# Two helices against the edge of an acyl-carrier-protein synthase

## The surface covered

The target is holo-[acyl-carrier-protein] synthase from Oceanospirillaceae, an enzyme that loads the phosphopantetheine arm onto acyl carrier protein. The binder is a 93-residue minibinder. Every structure here is a computed model, and each effect is a model's judgement of the interface, with no laboratory test behind it.

Target sequence: MQPLFDSALDAAVVGVGTDILAVARIEAVLARTGERFARRILTPAELQLWQARGCPANFVAKQFAAKEALAKALGTGIGAGVSFQQMEVLRSAAGAPLVTLSGAAADHLQRLGGRQALISLSDDQGLILAFAVLSR

Starting binder sequence: GKRLSFRSESKEVKIIVRIMKANFKRLYEIFMRLIPVGMSRESAIKLFKRLAEQVLEMAEKRFSPEFIKKLKRRVKRLMKEVEEELEEREKSS

The two are predicted to dock like this:
Amino acid sequence: MQPLFDSALDAAVVGVGTDILAVARIEAVLARTGERFARRILTPAELQLWQARGCPANFVAKQFAAKEALAKALGTGIGAGVSFQQMEVLRSAAGAPLVTLSGAAADHLQRLGGRQALISLSDDQGLILAFAVLSR
Amino acid sequence: GKRLSFRSESKEVKIIVRIMKANFKRLYEIFMRLIPVGMSRESAIKLFKRLAEQVLEMAEKRFSPEFIKKLKRRVKRLMKEVEEELEEREKSS
């Protein structure tokens, strides 16, 4: 079976993942489960930011989309040892996404030969699109 | 209801394409700044095509065939615009 990327085409990228979702889906889950869903998705640092901003649904939706895209880029999806808590998406001082992987998620990045994970998030009128790229 | 209106589906296609374009631009700038080897125009186009294919694959599971047909047309236009913009940047360097 051929790898996801032909090595002759791009030596810098070892994985890509995409997720698209409606914020309304996350709003419905939060309405049904309260903070239980958010606590499962968000790391402690992300949870503090979420709470400081008044618990907006779109924050959880963005983090959910980003982490789903990251898990797809790793080739695993969420599950079987890879969890939302192993992925932290914060912002640098310059405002760029800052991705930190831990546990099984970090192990899979290393297995792919990757050194960093990059995320791009955009949202408009209740739709969110996340692109995750794993690079050497 | 307004959930089923043709106008609502067309609006969603436009929104998806707009946020794809914003994401591609951001990713290109990230690669040019943070990745030591950089990324050639050809590699960037291939990356963006792969990401666009993933968006279409996800949309097929969720939206009608007519929606997907419209989305594919607009994504094709977006990829042409991206290729032209990257070509112009090469000529300017």
């Amino acid at each position: 079976m051929q790898p996801l990327f032909d090595s002759a085409l791009d030596a810098a990228v070892v994985g890509v993942g995409t997720d698209i979702l409606a914020v309304a889906r996350i709003e419905a889950v939060l309405a049904r489960t309260g903070e239980r869903f958010a606590r499962r998705i968000l790391t402690p640092a992300e949870l503090q930011l979420w709470q400081a901003r008044g618990c907006p649904a779109n924050f959880v939706a963005k983090q959910f989309a980003a982490k789903e895209a990251l898990a797809k880029a790793l080739g695993t999806g969420i599950g079987a040892g890879v969890s939302f808590q192993q992925m932290e998406v914060l912002r640098s001082a310059a405002g760029a996404p800052l991705v930190t992987l831990s546990g099984a998620a970090a192990d899979h990045l290393q297995r792919l030969g990757g050194r960093q994970a990059l995320i791009s998030l955009s949202d408009d009128q209740g739709l969110i699109l996340a692109f995750a790229v794993l690079s050497r | 209801g307004k959930r089923l209106s043709f106008r609502s589906e067309s609006k969603e296609v436009k929104i998806i394409v707009r946020i794809m374009k914003a994401n591609f631009k951001r990713l290109y700038e990230i690669f040019m700044r943070l990745i030591p080897v950089g990324m050639s125009r050809e590699s960037a186009i291939k990356l963006f095509k792969r990401l666009a294919e993933q968006v279409l694959e996800m949309a097929e599971k969720r939206f009608s065939p007519e929606f997907i047909k419209k989305l594919k047309r607009r994504v094709k236009r977006l990829m042409k615009e991206v290729e032209e913009e990257l070509e112009e940047r090469e000529k300017s360097s």

The binder covers a mostly greasy surface with polar spots. Its helix 1 lies along two target strands, meeting Ser120, Ser122, Asp124, Leu127, Leu129 and Phe131. Its helix 2 crosses target residues Val16 to Ile20 and the target's N-terminal segment, Met1 to Phe5. In the starting model, binder Asn23 hydrogen-bonds to Ser120 and Ser122, binder Arg18 forms a salt bridge with Asp124, and binder Gln54 hydrogen-bonds to Thr18.

## Helix 1 at the serines, and the loop after it

The first mutant combined Asn23 to Ser, Ile35 to Leu, Lys46 to Arg and Arg50 to His. The modelled interface deteriorated, and the starting design stayed the incumbent. Asn23 had bonded to Ser120, Ser122 and the backbone of Leu121, Ser122 and Leu129; Ser23 kept only the bond to Ser122 and packing on Phe131. Leu35 lost its packing on Leu118, while His50 gained packing on Phe5 and Val16. Serine's shorter side chain may explain the thinner bonding at 23, but four mutations moved together.

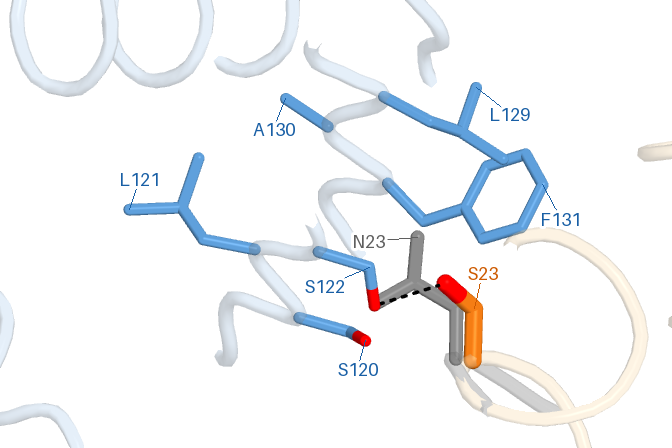
Asn23 to Ser, with the old side chain in gray, the new one in orange and target residues, including Ser120, Ser122 and Phe131, in blue. Dashes in these pictures mark polar contacts in a single prediction; the description keeps to bonds found in a majority of the models.

The next mutant carried Ile35 to Leu alone, in the loop after helix 1. It was predicted to improve binding and became the incumbent, so Leu35 was carried forward. Both side chains packed on target Leu118. Leucine and isoleucine are equally greasy and differ only in shape, and the listed contacts do not explain the gain.

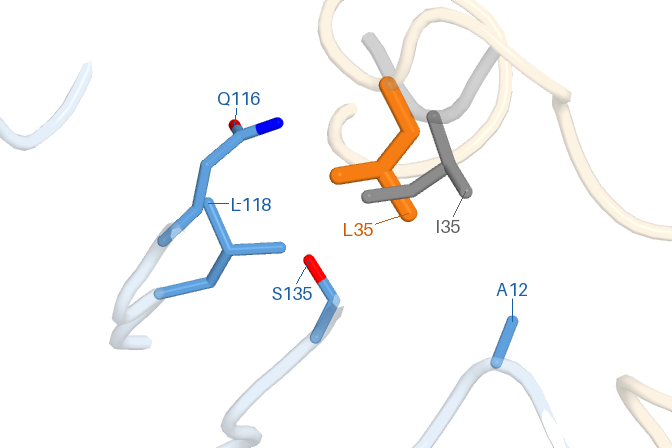
Ile35 to Leu, shown with target residues Ala12, Gln116, Leu118 and Ser135.

## Helix 2 at Thr18, helix 1 at the aspartates

Gln54 to Ile was paired with Lys72 to Leu, both in the binder. The pair was predicted to impair binding, and the incumbent stayed. Gln54 had bonded to Thr18 and to the backbone of Val16 and Thr18; Ile54 kept only packing on Val16 and Thr18. Binder residue 72 grazed target Leu4 in either form. Isoleucine's side chain cannot hydrogen-bond, though the pair does not show whether that caused the drop.

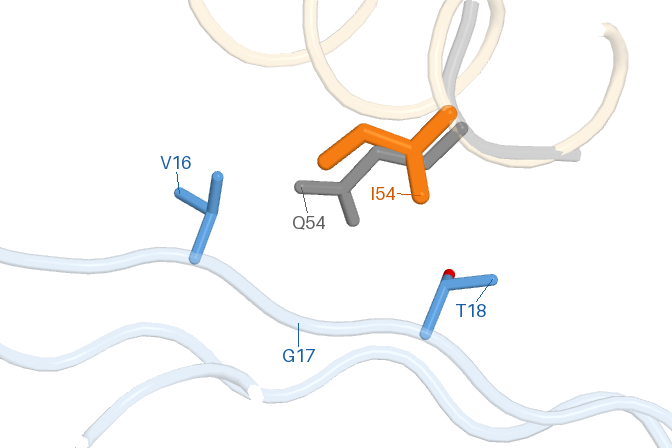
Gln54 to Ile, shown with target residues Val16, Gly17 and Thr18.

Ile19 to Arg came with Gln54 to Leu. The modelled interface deteriorated badly, and the incumbent was kept. Ile19 had packed on Ser122, Asp123, Asp124, Leu127 and Leu129. Arg19 gained a salt bridge with Asp124 but lost Asp123 and Leu127, while neighboring Asn23 lost bonds to Ser120, Ser122 and the backbone of Leu121. Leu54 kept its packing but no hydrogen bonds. A charge set among leucines is a plausible cost, not separable here from the change at 54.

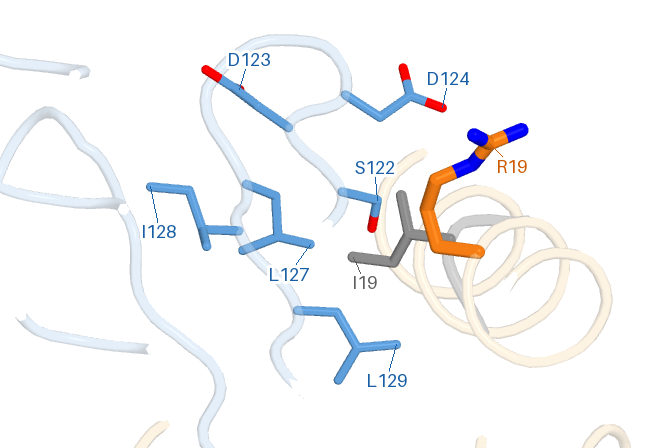
Ile19 to Arg, shown with target residues Ser122, Asp123, Asp124, Leu127, Ile128 and Leu129.

Four mutations followed together: Phe24 to Tyr, Gln54 to Asp, Leu56 to Val and Glu60 to Tyr. The modelled interface held level, which left the incumbent in place. Residues 24, 56 and 60 lost their contacts with Phe131, Leu4 and Met1 respectively, and Asp54 kept only Thr18. The binder also shifted on the target, with Ile19 gaining a backbone hydrogen bond to Ser122 and packing on Ile128. That shift blurs any residue-by-residue reading.

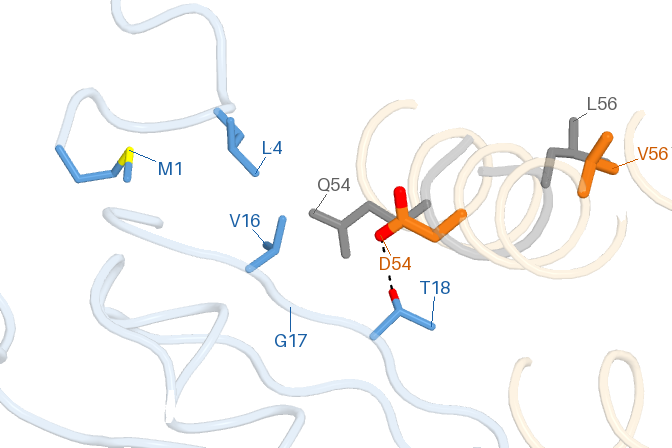
Gln54 to Asp and Leu56 to Val, shown with target residues Met1, Leu4, Val16, Gly17 and Thr18.

Another quartet joined Ile19 to Phe, Pro36 to Leu, Arg50 to Tyr and Leu56 to Val. It was predicted to impair binding severely, and the incumbent stood. Phe19 kept every contact of Ile19 and added Ile128. Tyr50 gave up Leu9 for a hydrogen bond to Gln2 and packing on Leu4 and Phe5. Val56 lost Leu4, and nearby Ile15 lost Asp124 and Leu127. The larger ring at 19 may have crowded its surroundings, but the contacts do not settle which mutation did the harm.

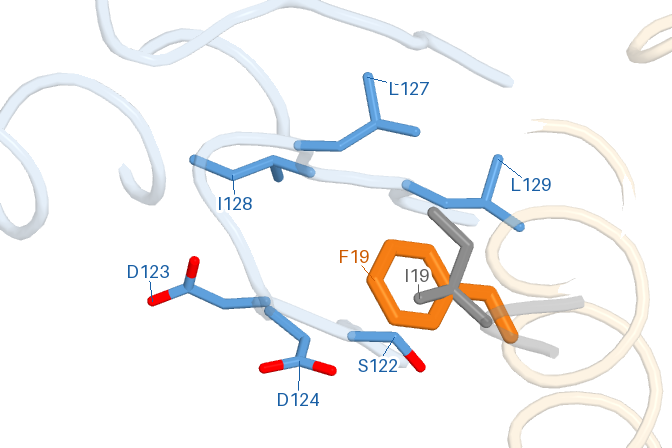
Ile19 to Phe, shown with target residues Ser122, Asp123, Asp124, Leu127, Ile128 and Leu129.

## The N-terminal segment and the Leu118 patch

This mutant held Lys11 to Arg, Ile30 to Arg, Glu53 to Asp and Met79 to Ser. The modelled interface was essentially unchanged, so none was adopted. Arg30 kept Leu118, added Ala96 and bonded to the backbone of Pro97. Asp53 lost all of Glu53's contacts with Pro3, Leu4 and Phe5, and Ser79 no longer reached Phe5. Aspartate's shorter side chain may account for the loss at 53. Gains at 30 may have offset losses elsewhere, though the group cannot show it.

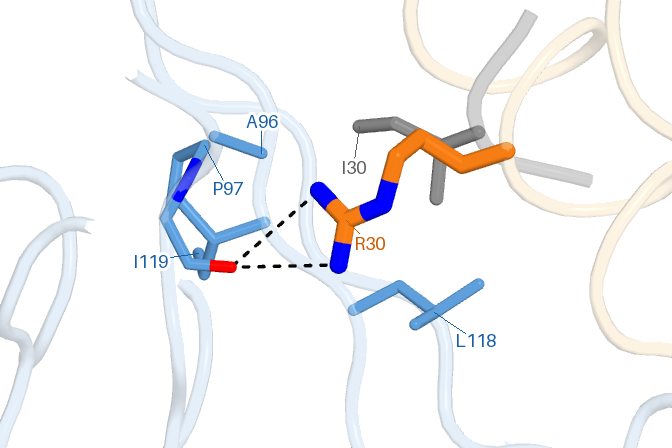
Ile30 to Arg, shown with target residues Ala96, Pro97, Leu118 and Ile119.

Next came Ile16 to Leu, Ile19 to Leu, Ile30 to Leu and Met58 to Gln. The modelled interface improved, and all four entered the incumbent. Leu16 added Leu129 to its packing on Ile20 and Leu127. Leu19 kept all its predecessor's contacts and gained a backbone hydrogen bond to Ser122. Leu30 let go of Leu118, and Gln58 exchanged packing on Thr18 for a hydrogen bond to the backbone of Ile20. Glutamine's polarity suits that exposed backbone, but no single mutation can claim the gain.

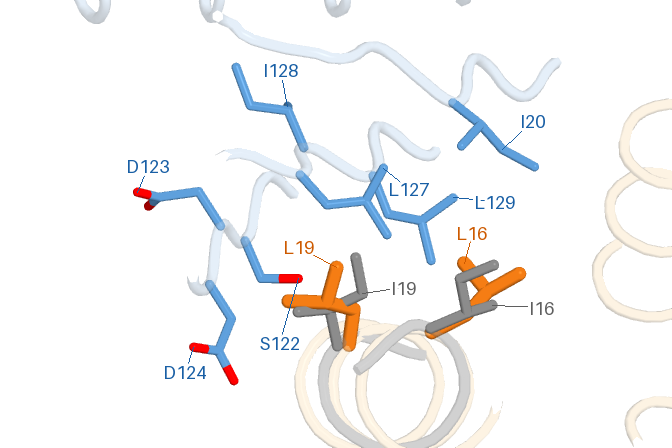
Ile16 to Leu and Ile19 to Leu, shown with target residues including Ile20, Ser122, Asp124, Leu127 and Leu129.

Phe6 to Met, Leu30 to Phe, Leu51 to Val and Lys76 to Pro were then tried on the new incumbent. Binding was predicted to suffer, and the incumbent remained. Phe30 packed on Leu118, and Val51 still reached Val16 and Phe131. Residue 6 touched nothing in either form, while Pro76 lost a light contact with Leu4 and Phe5. Away from the mutations, Leu27 lost Ser120 and Phe31 lost Leu118. The direct contacts do not explain the decline.

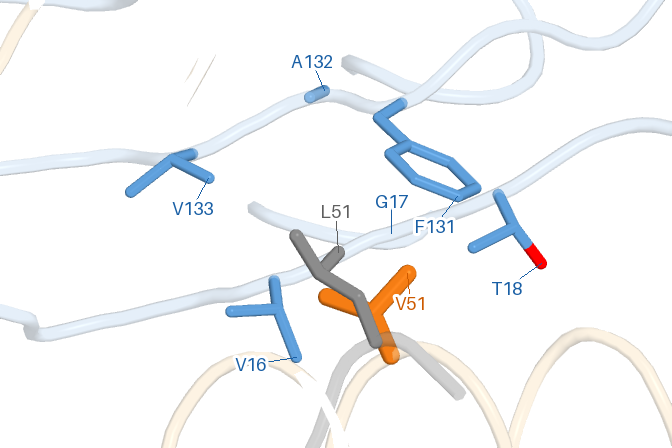
Leu51 to Val, shown with target residues Val16, Gly17, Thr18, Phe131, Ala132 and Val133.

Glu53 to Leu was tested alone, on helix 2 beside the target's N-terminal segment. The modelled interface stayed level, and the incumbent was unchanged. Glu53 had packed on Pro3, Leu4 and Phe5 and bonded to the backbone of Leu4 and Phe5; Leu53 held none of these. Leucine's side chain cannot form such bonds, yet their loss cost nothing noticeable, so they probably carry little weight in the prediction.

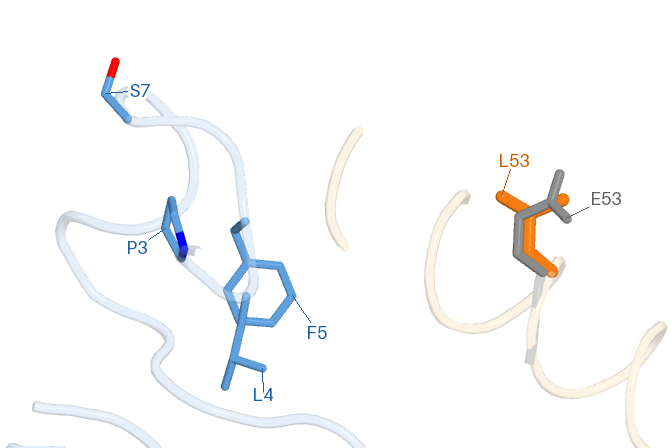
Glu53 to Leu, shown with target residues Pro3, Leu4, Phe5 and Ser7.

## Helix 2 by Val133, helix 1 by Gln116

Leu47 to Arg, also alone, was predicted to impair binding, so Leu47 stayed. The leucine had packed on Val133. Arg47 left it, packing instead on Val13 and Val16 and bonding to the backbone of Val13. Putting a positive charge among valines is the likely cost, one that the new hydrogen bond did not repay.

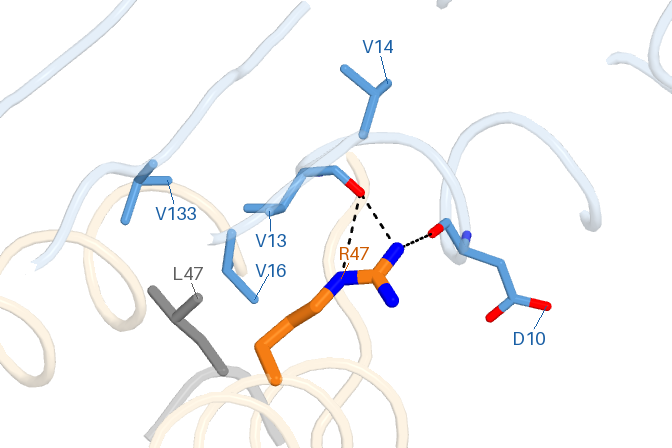
Leu47 to Arg, shown with target residues Asp10, Val13, Val14, Val16 and Val133.

With Leu34 to Asn, a single mutation at the end of helix 1, the modelled interface neither gained nor lost appreciably, and the incumbent held. Leu34 had only grazed Leu118. Asn34 packed on it and made a backbone hydrogen bond to Gln116. The position seems to tolerate polarity, perhaps because the leucine had little contact to lose.

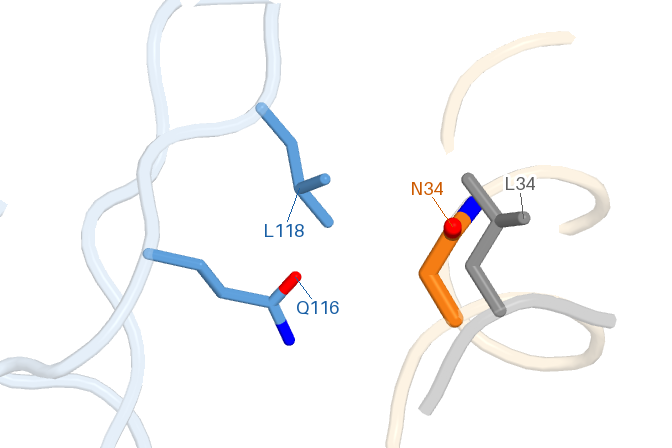
Leu34 to Asn, shown with target residues Gln116 and Leu118.

Met20 to Leu, Leu30 to Thr, Leu34 to Ser and Lys49 to Glu went in together. The modelled interface came out about even, and the incumbent stayed. Leu20 kept Leu129 and added Phe131; Thr30 packed on Leu118; Ser34 made a backbone hydrogen bond to Gln116; Glu49 kept Phe5 and bonded to Ser7. Against these, Leu16 lost Leu129 and Val55 lost Phe131. Gains and losses may have balanced.

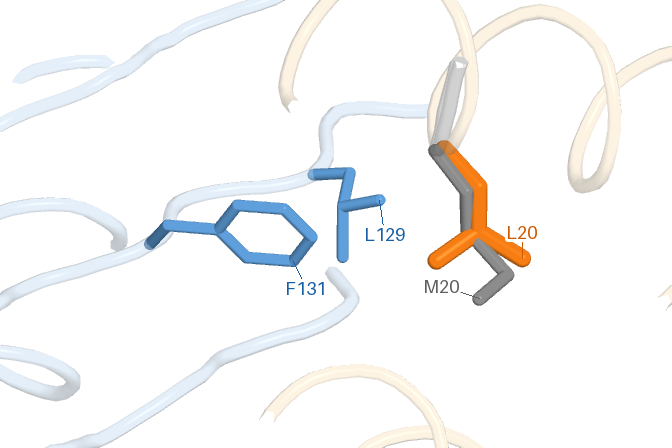
Met20 to Leu, shown with target residues Leu129 and Phe131.

## The middle of helix 1

Asn23 to Leu was joined by Phe24 to Met. The modelled interface deteriorated sharply, and the incumbent was retained. Leu23 packed more widely than Asn23, reaching Leu121, Ser122 and Leu129 as well as Ser120 and Phe131, but its side chain made no hydrogen bonds; only its backbone bonded, to Ser120. Met24 kept just a light touch on Phe131. A greasy side chain leaves the serines without a polar partner, a likely cost, though the thinner contact at 24 may contribute.

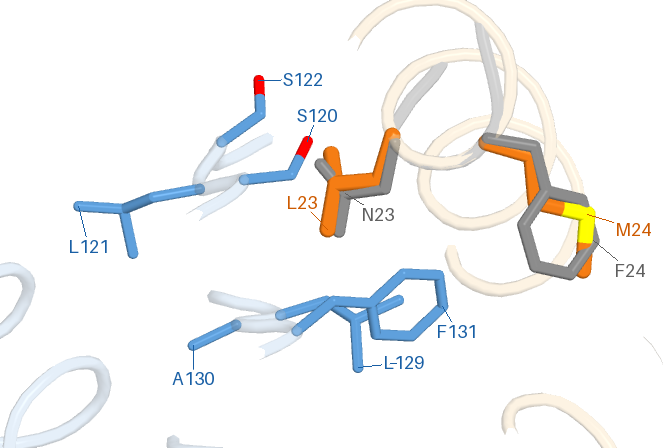
Asn23 to Leu and Phe24 to Met, shown with target residues including Ser120, Ser122, Leu129 and Phe131.

Lys11 to Arg, Leu30 to Val, Phe31 to His and Arg50 to Lys made up the next mutant. Predicted binding was about the same, and the incumbent kept its place. His31 gave up Val133 but kept Leu118, added Pro97 and bonded to the backbone of Ile119. Residues 11, 30 and 50 kept much the same contacts. Histidine is aromatic like phenylalanine but also polar, which may be why the swap was tolerated.

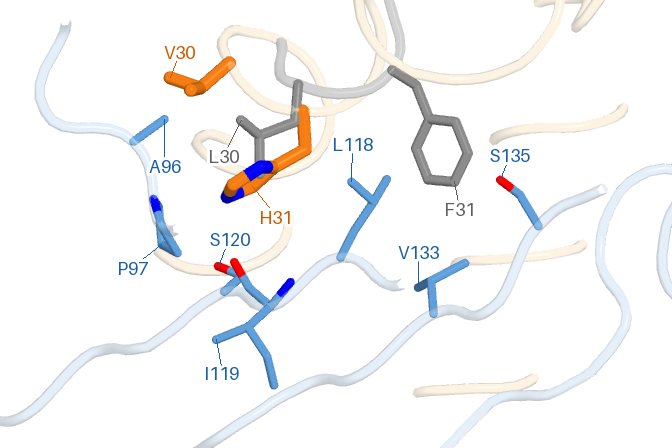
Leu30 to Val and Phe31 to His, shown with target residues including Pro97, Leu118, Ile119 and Val133.

## From Val133 back to the serines

Gly38 to Lys, in the loop, was paired with Leu47 to Thr on helix 2. The modelled interface improved, and both mutations joined the incumbent. Lys38, like Gly38, touched nothing on the target. Thr47 kept the packing on Val133, and binder Leu34 and Leu35 now both packed on Leu118. Threonine is smaller than leucine but uncharged, which may let it stay beside the valine; the pair leaves the credit undivided.

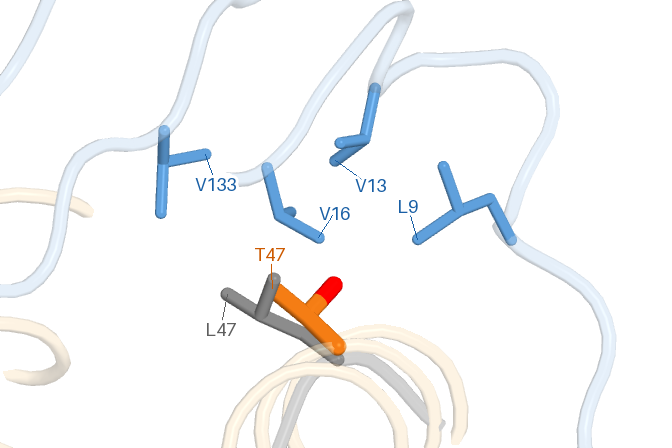
Leu47 to Thr, shown with target residues Leu9, Val13, Val16 and Val133.

Gln54 to Leu returned, this time alone. The modelled interface was practically unmoved, and Gln54 was kept. Leu54 lost the hydrogen bonds to Thr18 and to the backbone of Val16 and Thr18, but still packed on Val16, Gly17 and Thr18. That retained packing may be enough here. The result also suggests that Arg19 caused most of the damage when these two positions changed together.

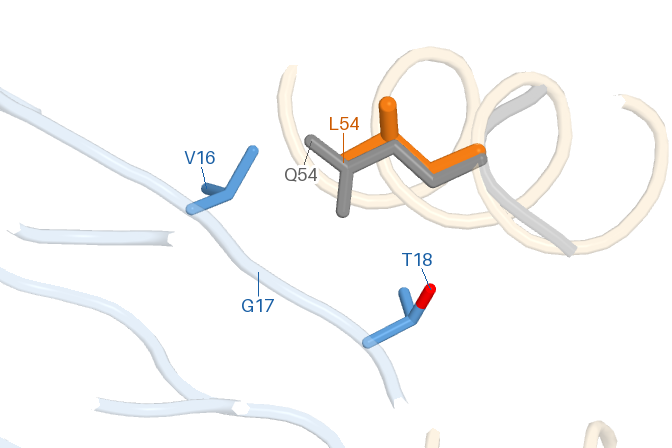
Gln54 to Leu, shown with target residues Val16, Gly17 and Thr18.

Asn23 to Phe was combined with Met79 to Phe. Binding was predicted to be far weaker, and the incumbent stood. Phe23 packed on Leu129 and Phe131 but lost Ser120 and every hydrogen bond Asn23 had made. Phe79 still packed on Phe5, as Met79 had. Leu16 and Met20 also lost Leu129. The likeliest reason is that a greasy ring cannot replace the amide's hydrogen bonds.

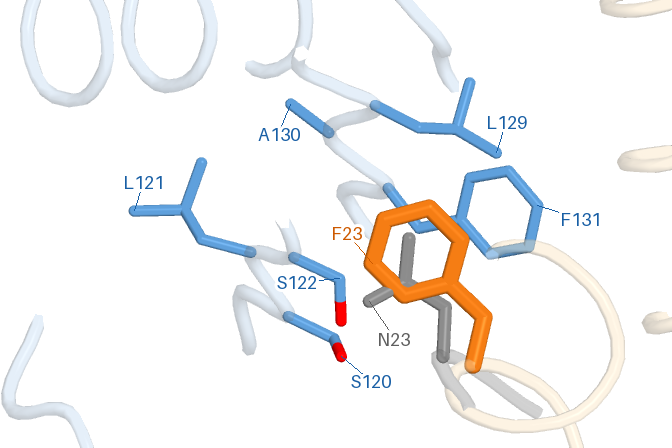
Asn23 to Phe, shown with target residues Ser120, Leu121, Ser122, Leu129, Ala130 and Phe131.

## The best design

The overall best was the mutant that added Lys38 and Thr47. With Leu16, Leu19, Leu30, Leu35 and Gln58 already in place, it was predicted to bind far better than the start.

Final binder sequence: GKRLSFRSESKEVKILVRLMKANFKRLYELFMRLLPVKMSRESAIKTFKRLAEQVLEQAEKRFSPEFIKKLKRRVKRLMKEVEEELEEREKSS

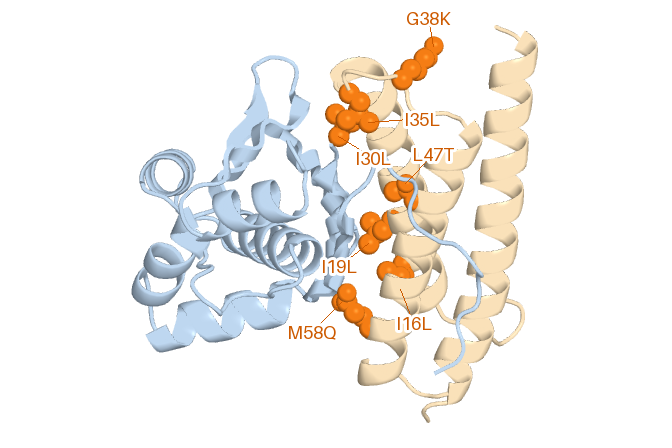
The whole final complex, with the target in pale blue, the binder in pale orange and the side chains that differ from the start as orange spheres.

## What this target wants from a binder

The predictions favor a helix that is greasy but interrupted by one well-placed amide. Asn23 answers Ser120 and Ser122. Ser, Leu and Phe there all accompanied losses, the greasy two large ones, though always with other mutations. Position 19, facing Leu127 and Leu129 beside the aspartates, favors a medium aliphatic side chain: Leu came in with a gain, while Arg and Phe came with large losses, again in company.

Near Leu118, Leu35 is the clearest gain, since it was tested alone. Beside Val133, position 47 should avoid the positive charge of Arg; Thr looks suitable, though it arrived with Lys38. Gln58, bonding to the backbone of Ile20, is promising but unproven by itself.

Other positions look forgiving. Gln54 could become Leu, and Glu53 could become Leu, without a noticeable predicted cost, despite the hydrogen bonds lost. Position 34 accepted Asn. The predictions therefore favor guarding the amide at the serines and the aliphatic contacts around it, and judging a new hydrogen bond or salt bridge by what it displaces.